Client: The target is VanB, the vanillate O-demethylase oxidoreductase of Lysobacter lacus. The site is a strand near its N-terminus and a neighboring helix.

Target sequence: MQATTDAIERSIVINAPRERVWRALTDTTEFGTWFGAKLQGQSFTAGQRVRGPITSCGHEHIDFDVVVERIEPQTVLAYRWHPYPVDPSVDYSAETPTLVTFTLSEAPDGATRVTVVESGFEQVPPARRLEAFRMNDRGWAAQLDCLARHVEHA

Starting 87-residue minibinder: GPTNSVRAVDGVLVLTVRDDEGRELSVFIREVNGELRYALRLDDEEERPVTREEAEAALREIDPEFAERVLDELEEFIRRFVRGGRQ

Co-folded model of the target and the binder:
């Protein structure tokens, strides 16, 4: 009860209905388009591993590699992964993963608020914790902008 | 014992400590025009501006081990955070 967690929280309001935003989050082809990963043919289903190469510039040697923890239609998508896994010599699978949780809520005028929380950074090894935290905070800010552009211009 | 966290909420660093009696202190750190601004919130009170020294003292009063750790790490983090646009 008294435990706290180190976390990143970023939110954005997207001028689109919840159903459209949810499709962008949960269709793996759409998710991969705005996020920058090749994920087509896979499914975000609780317990499922979803993985594919990152396609963004400078990160082509990194995989998107998650295990879906929870999916609640039009409300929550949560998965576990390893933040900022940029050192190819490191086996990140030995670390405790962080939890990424997307939550949709109502915003004015029929828009949708998307909030992403990545939690559990206190379990990332101390030697890389601060850098992973900083880089993923910047990453989520940029990725929510990408999601919004994807949804609003589609 | 006290509990603590480091969070980033929409670009604001939030350092939170709780004492054994459940009182919660949060320090908010924002970049405004290239400078860091500090604020405190105790429990559900309104957040108020403070100096860096006041924020650090408040953290040390409730969770000295966390305050010591965060001050070392936060100085490096802040330096990189502030300088991120100047590299």
């Amino acid at each position: 009860m008294q435990a706290t967690t180190d976390a990143i929280e970023r939110s954005i309001v997207i001028n689109a209905p919840r159903e459209r935003v949810w499709r962008a989050l949960t269709d793996t082809t759409e998710f991969g388009t705005w996020f920058g990963a090749k994920l087509q043919g896979q499914s975000f289903t609780a317990g499922q591993r979803v993985r594919g190469p990152i396609t963004s510039c400078g990160h082509e040697h990194i995989d998107f590699d998650v295990v879906v923890e929870r999916i609640e239609p039009q409300t929550v998508l949560a998965y576990r992964w390893h933040p900022y896994p940029v050192d190819p010599s490191v086996d990140y699978s030995a670390e405790t993963p962080t939890l990424v949780t997307f939550t949709l809520s109502e915003a004015p005028d029929g828009a949708t608020r998307v909030t992403v929380v990545e939690s559990g950074f206190e379990q990332v090894p101390p030697a890389r914790r601060l850098e992973a935290f900083r880089m993923n905070d910047r990453g989520w800010a940029a990725q929510l902008d990408c999601l919004a552009r994807h949804v609003e211009h589609a | 014992g006290p509990t603590n966290s480091v969070r980033a909420v929409d670009g604001v660093l939030v350092l939170t400590v709780r004492d054994d009696e459940g009182r919660e202190l949060s320090v908010f750190i924002r970049e405004v025009n290239g400078e860091l601004r500090y604020a405190l919130r105790l429990d559900d009170e309104e957040e108020r501006p403070v100096t860096r020294e006041e924020a650090e003292a408040a953290l040390r009063e409730i969770d000295p081990e966390f305050a010591e750790r965060v001050l070392d790490e936060l100085e490096e983090f802040i330096r990189r955070f502030v300088r991120g646009g100047r590299q």

Consultant: All structures and binding effects here come from predictions, not laboratory measurements. Each trial mutates the parent sequence, meaning the best binder so far.

Client: What happens with p.Val6Gly, p.Val9Ala and p.Arg80Asn?

Consultant: Val6 pairs with the target strand and touches its Phe133; Val9 and Arg80 meet target Glu9 and Arg134, respectively. Computed binding goes down sharply, with no reliable pose. Losing both valines may weaken the binder's pairing strand.

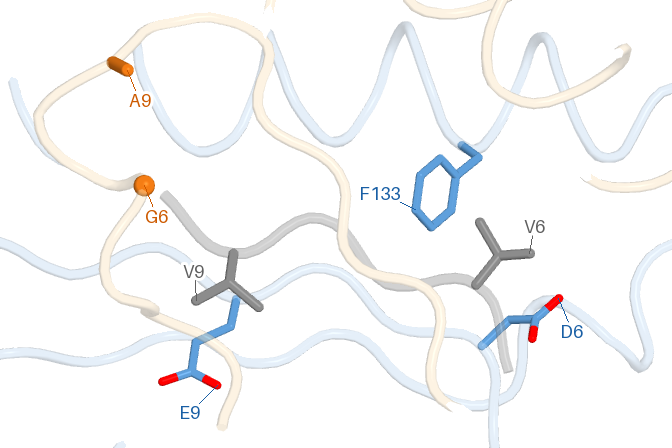
Mutations p.Val6Gly and p.Val9Ala (old side chains gray, new orange) with target Asp6, Glu9 and Phe133 (blue). The close-ups each come from a single predicted structure, whose polar contacts are dashed; the text goes by what most predictions agree on, which may be fewer bonds.

Client: And p.Val6Gln with p.Ala8Glu?

Consultant: Both original residues pair with the target strand and contact target Phe133. The variant ranks far worse and has no dependable placement. Polar groups probably suit that ring poorly.

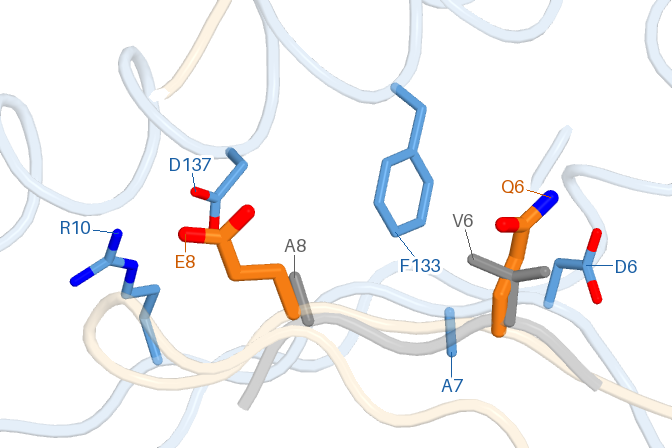
Mutations p.Val6Gln and p.Ala8Glu with target Ala7, Phe133 and Asp137.

Client: What about p.Ala8Ser, p.Leu13Arg and p.Glu73Leu?

Consultant: Ala8 rests on target Phe133, which Leu13 grazes; Glu73 meets target Leu130. Computed binding goes far down, leaving the pose uncertain, perhaps again from polarity beside the ring.

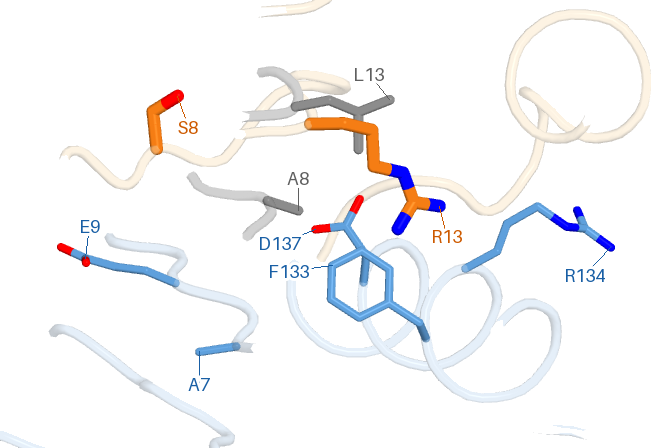
Mutations p.Ala8Ser and p.Leu13Arg with target Phe133 and Arg134.

Client: And p.Arg7Tyr, p.Asp10Glu and p.Arg18His?

Consultant: Arg7 bonds to target Thr5's backbone and salt-bridges target Glu9. Asp10 hydrogen-bonds target Glu9 and Ser11, while Arg18 brushes target Thr4. This ranks far worse, without convincing docking, possibly because polar links along the strand are disrupted.

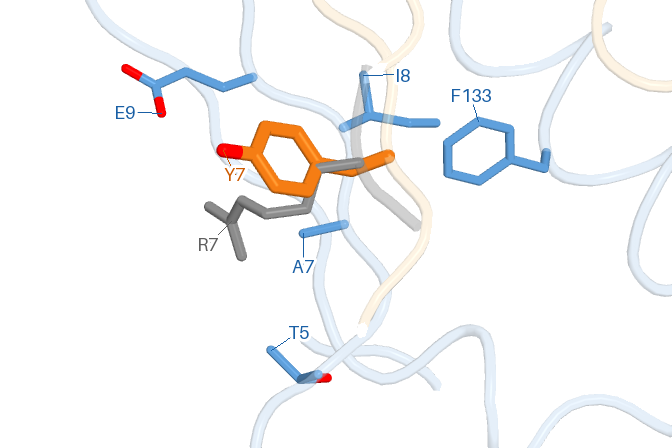
Mutation p.Arg7Tyr with target Thr5 and Glu9.

Client: How do p.Asp10Glu, p.Gly11Asp and p.Phe77Glu fare?

Consultant: Asp10 holds the target strand, Gly11 skims target Arg10, and Phe77 covers target Leu130, Phe133 and Arg134. Computed binding goes down steeply, and no clear pose emerges. Burying a carboxylate on that largely hydrophobic patch is probably costly.

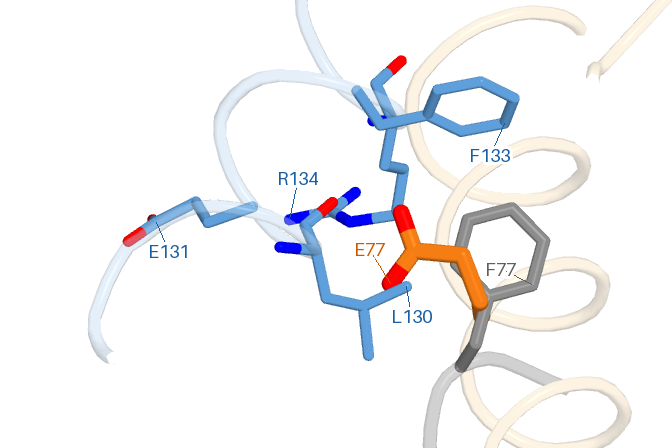
Mutation p.Phe77Glu with target Leu130, Phe133 and Arg134.

Client: And p.Arg7Met, p.Arg69Asn and p.Glu73Asp?

Consultant: Arg7 bonds to target Thr5 and Glu9, Arg69 has no stable partner, and Glu73 touches target Leu130. The design ranks far worse, its placement unresolved. Removing the salt bridge may contribute.

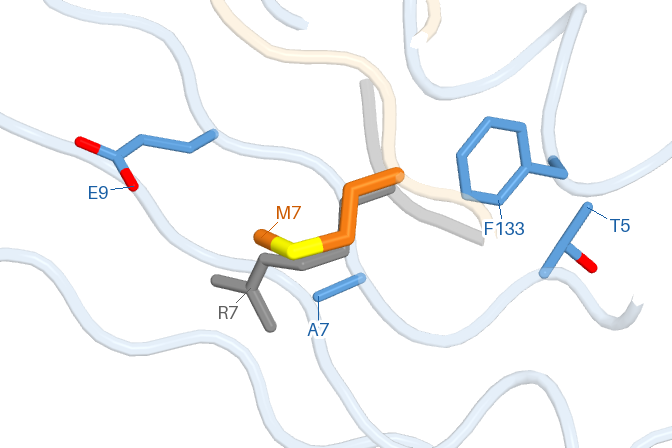
Mutation p.Arg7Met with target Thr5 and Glu9.

Client: What of p.Arg7Glu with p.Ala8Leu?

Consultant: Arg7 bridges to target Glu9, and Ala8 lies against target Phe133. Computed binding goes down heavily, with no trustworthy pose. The new glutamate may repel the target's.

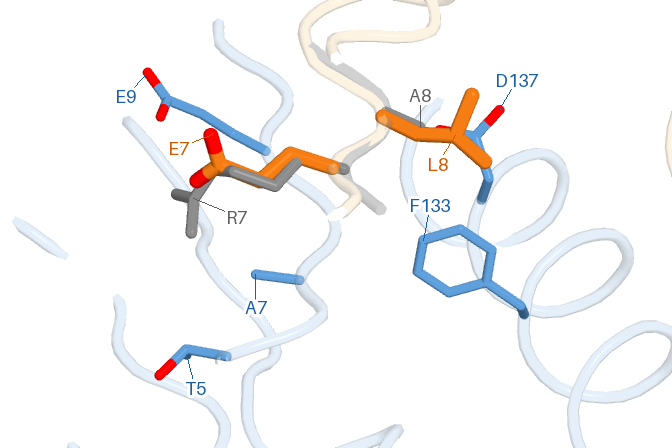
Mutations p.Arg7Glu and p.Ala8Leu with target Glu9 and Phe133.

Client: And p.Glu73Asp, p.Phe77Ile and p.Phe81Gln?

Consultant: Glu73 and Phe77 lean on the target helix, while Phe81 just reaches target Arg138. This ranks better and becomes the parent sequence.

In a shifted pose, Asp73 only grazes target Leu130, and Ile77 fits against target Leu130, Glu131 and Arg134. Gln81 hydrogen-bonds target Arg134 and contacts target Met135 and Arg138. Binder Ile78 now meets target Arg134, and binder Arg80 salt-bridges target Glu131. A compact hydrophobe beside an amide plausibly suits this partly charged helix, though no single mutation can be credited.

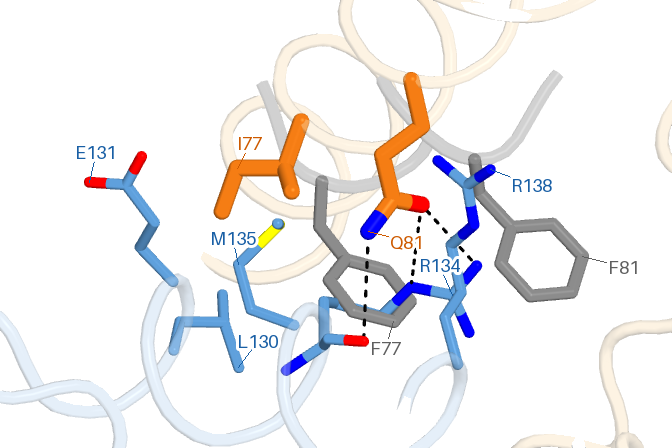
Mutations p.Phe77Ile and p.Phe81Gln with target Leu130, Glu131, Arg134 and Met135.

Client: What about p.Gly11Trp with p.Ile78Ser?

Consultant: Gly11 brushes target Arg10 and Asp137; Ile78 sits against target Arg134. Computed binding goes far down, without a credible pose. Tryptophan may strain the loop, and serine offers little packing surface.

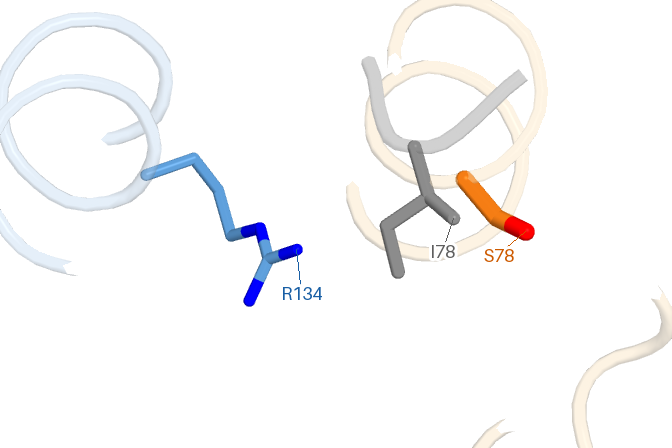
Mutation p.Ile78Ser with target Arg134.

Client: And p.Ala8Met, p.Asp73Thr and p.Leu74Lys?

Consultant: Ala8 contacts target Phe133; Leu74 rests on target Leu130, which Asp73 skims. The variant ranks far worse. Met8 keeps the strand pairing and reaches target Asp137, but the pose moves, Lys74 leaves target Leu130, and binder Val6 and Ile77 lose packing. Position 74 may need a hydrophobic surface.

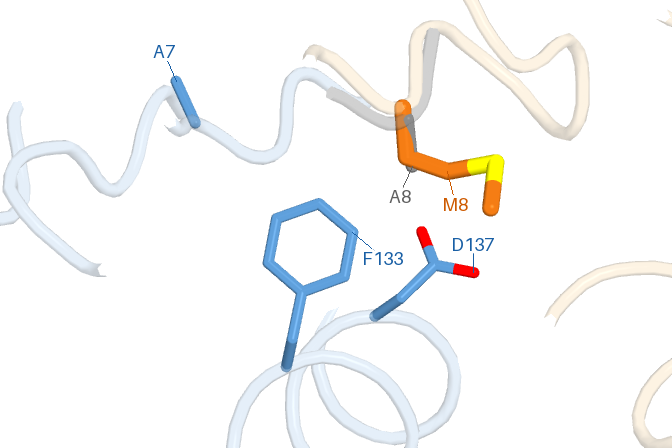
Mutation p.Ala8Met with target Ala7, Phe133 and Asp137.

Client: How about p.Arg41Trp with p.Ile77Leu?

Consultant: Arg41 has no lasting target contact; Ile77 touches target Leu130, Glu131 and Arg134. Computed binding goes down. Leu77 misses that arginine, and binder Leu74 loses target Leu130, suggesting that side-chain shape matters here.

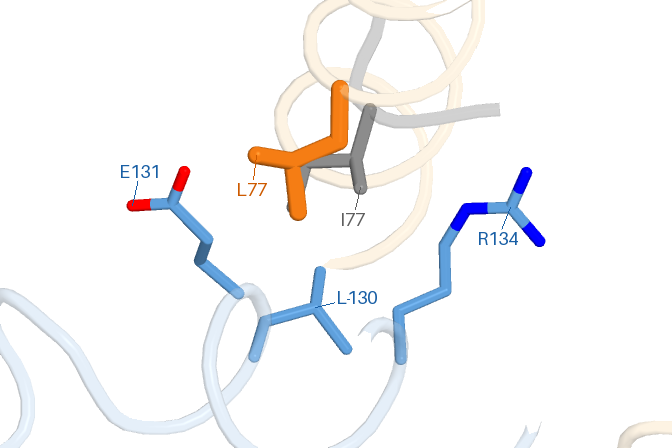
Mutation p.Ile77Leu with target Leu130, Glu131 and Arg134.

Client: And p.Asp10Glu with p.Leu13Met?

Consultant: Asp10 bonds to the target backbone at Glu9 and Ser11; Leu13 grazes target Phe133 and Arg134. This ranks far worse, with docking uncertain. Glutamate may be too long for the loop's hydrogen bonding.

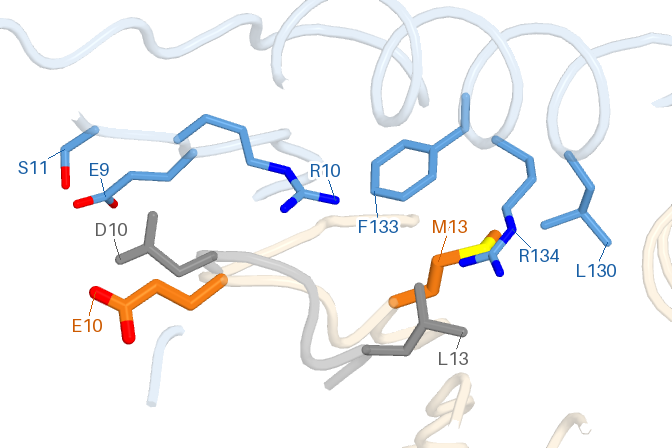
Mutations p.Asp10Glu and p.Leu13Met with target Glu9, Ser11 and Phe133.

Client: What do p.Asn4His and p.Glu24Arg do?

Consultant: Asn4 lightly touches target Asp6, and Glu24 has no regular target partner. Computed binding goes down sharply. Neither replacement engages much, yet the pose shifts and binder Leu74, Ile77 and Ile78 lose contacts. The local contacts don't explain why.

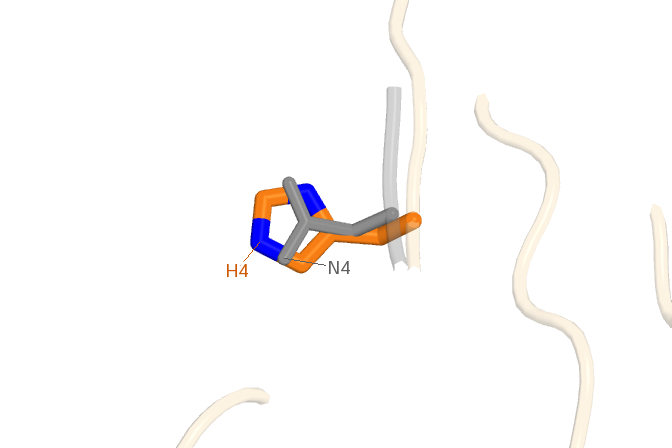
Mutation p.Asn4His, with no target residue close enough to draw.

Client: And p.Arg7Asn with p.Glu24Asp?

Consultant: Arg7 hydrogen-bonds target Thr5's backbone; Glu24 holds nothing on the target. The pair ranks far worse. Asn7 bonds to target Ala7 instead, and binder Leu74 leaves target Leu130 as the pose moves. Asparagine may lack the necessary reach.

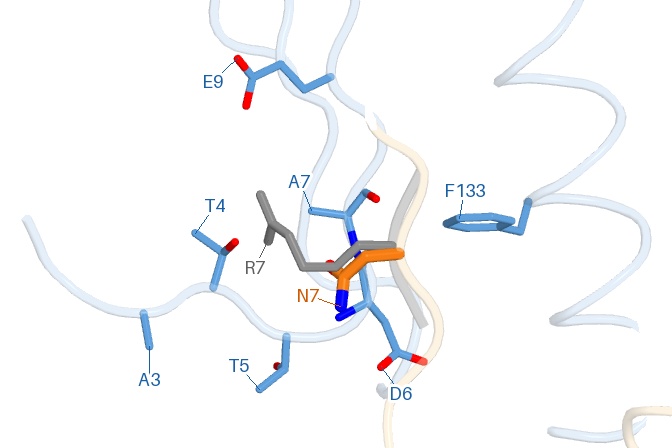
Mutation p.Arg7Asn with target Thr5, Ala7 and Glu9.

Client: What about p.Ala8Leu with p.Arg80Gln?

Consultant: Ala8 meets target Phe133, and Arg80 salt-bridges target Glu131. Computed binding goes down. Leu8 adds target Asp137 and Gln80 bonds to target Arg134, but binder Leu74, Ile77 and Ile78 lose contacts. Added bulk or the missing bridge may be what displaces the binder.

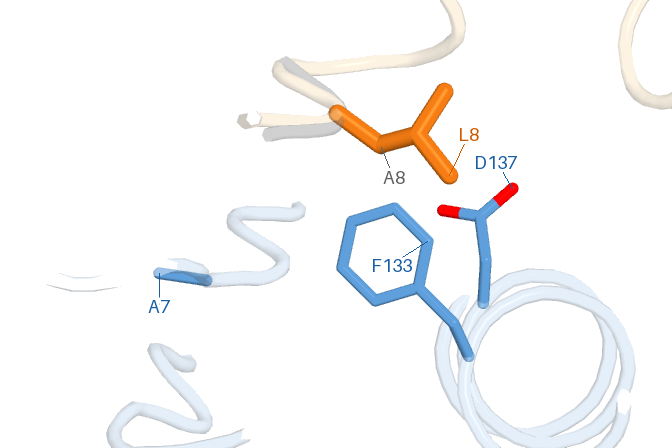
Mutation p.Ala8Leu with target Ala7, Phe133 and Asp137.

Client: And p.Arg18Lys with p.Leu74Tyr?

Consultant: Arg18 skims target Thr4, while Leu74 contacts target Leu130. Computed binding goes up, and both mutations enter the parent sequence. Tyr74 keeps that contact while also lying against target Arg134 and hydrogen-bonding it. Lys18 has no persistent target contact, so tyrosine's ring and hydroxyl are the likelier cause, although not tested alone.

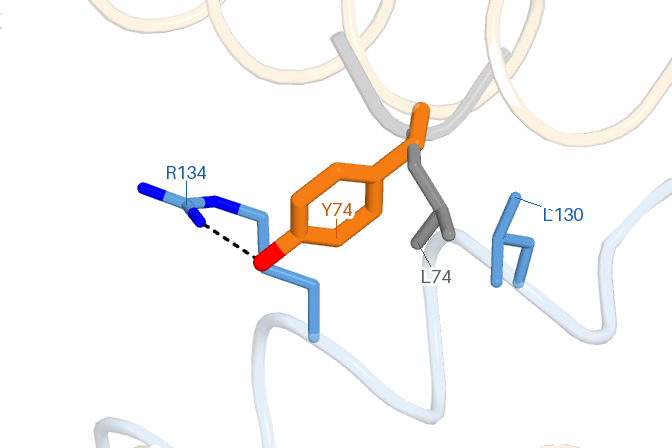
Mutation p.Leu74Tyr with target Leu130 and Arg134.

Client: How do p.Ser5Asn, p.Ile77Lys and p.Gln81Tyr fare?

Consultant: Ser5 touches target Thr5, Ile77 spans target Leu130, Glu131 and Arg134, and Gln81 engages target Arg134 and Met135. This ranks far worse. Asn5 keeps its contact, Lys77 retains only target Leu130, and Tyr81 touches target Arg134 but bonds to target Asp137. That arginine also loses its bonds to binder Glu31 and Tyr74, perhaps disturbed by lysine's like charge.

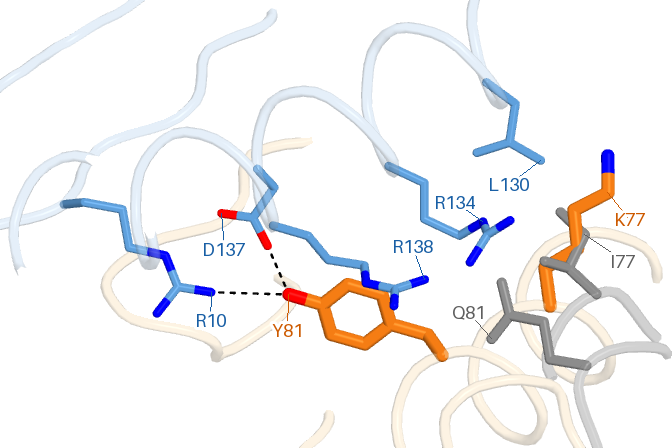
Mutations p.Ile77Lys and p.Gln81Tyr with target Leu130, Arg134 and Asp137.

Client: And p.Asn4Arg, p.Ile77Val and p.Ile78Leu?

Consultant: Asn4 brushes target Thr5, and both isoleucines contact target Arg134. Computed binding is about level, so the parent sequence stays. Arg4 remains peripheral, Val77 meets target Phe133, Arg134 and Asp137, and Leu78 disengages. New strand contacts, including binder Arg7's bridge to target Glu9, may offset lost bonds to target Arg134.

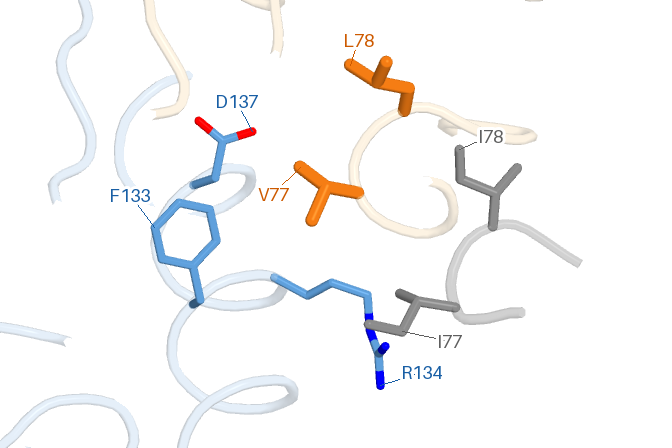
Mutations p.Ile77Val and p.Ile78Leu with target Phe133, Arg134 and Asp137.

Client: Which design is best overall?

Consultant: The one carrying p.Arg18Lys, p.Glu73Asp, p.Leu74Tyr, p.Phe77Ile and p.Phe81Gln. It ranks far better than the start, with a confidently predicted interface.

Its sequence: GPTNSVRAVDGVLVLTVKDDEGRELSVFIREVNGELRYALRLDDEEERPVTREEAEAALREIDPEFAERVLDDYEEIIRRQVRGGRQ

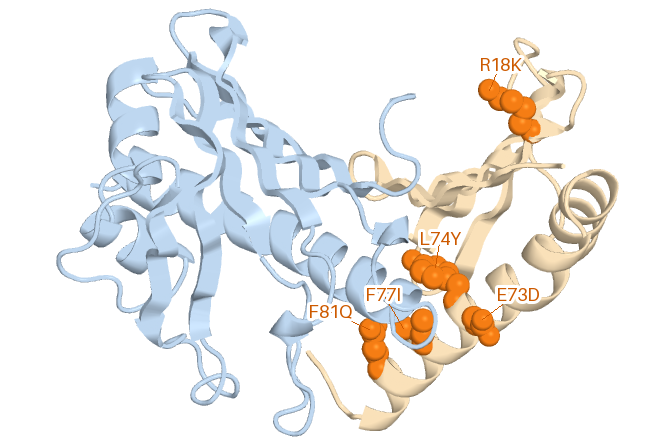
The final complex, with the target pale blue, the binder pale orange and side chains changed from the start as orange spheres.

Client: What does this target want from a binder?

Consultant: The predictions favor two grips, although mutations always come in groups, so individual preferences are inferred. In one grip, binder Val6, Ala8 and Asp10 pair with the target strand's backbone, while binder Val6, Ala8 and Leu13 give target Phe133 nonpolar neighbors. Keeping alanine at 8, a long arginine at 7 and a short aspartate at 10 looks safest.

The other grip centers on target Leu130 and Arg134. It favors a binder with tyrosine at 74 for packing and hydrogen bonding, beta-branched hydrophobes at 77 and 78, an amide at 81, and Glu31 to salt-bridge the arginine. The predictions disfavor polar groups facing target Phe133 and, in the binder, bulk at 8, glutamate at 10, replacing Gly11, and charge at 74 or 77.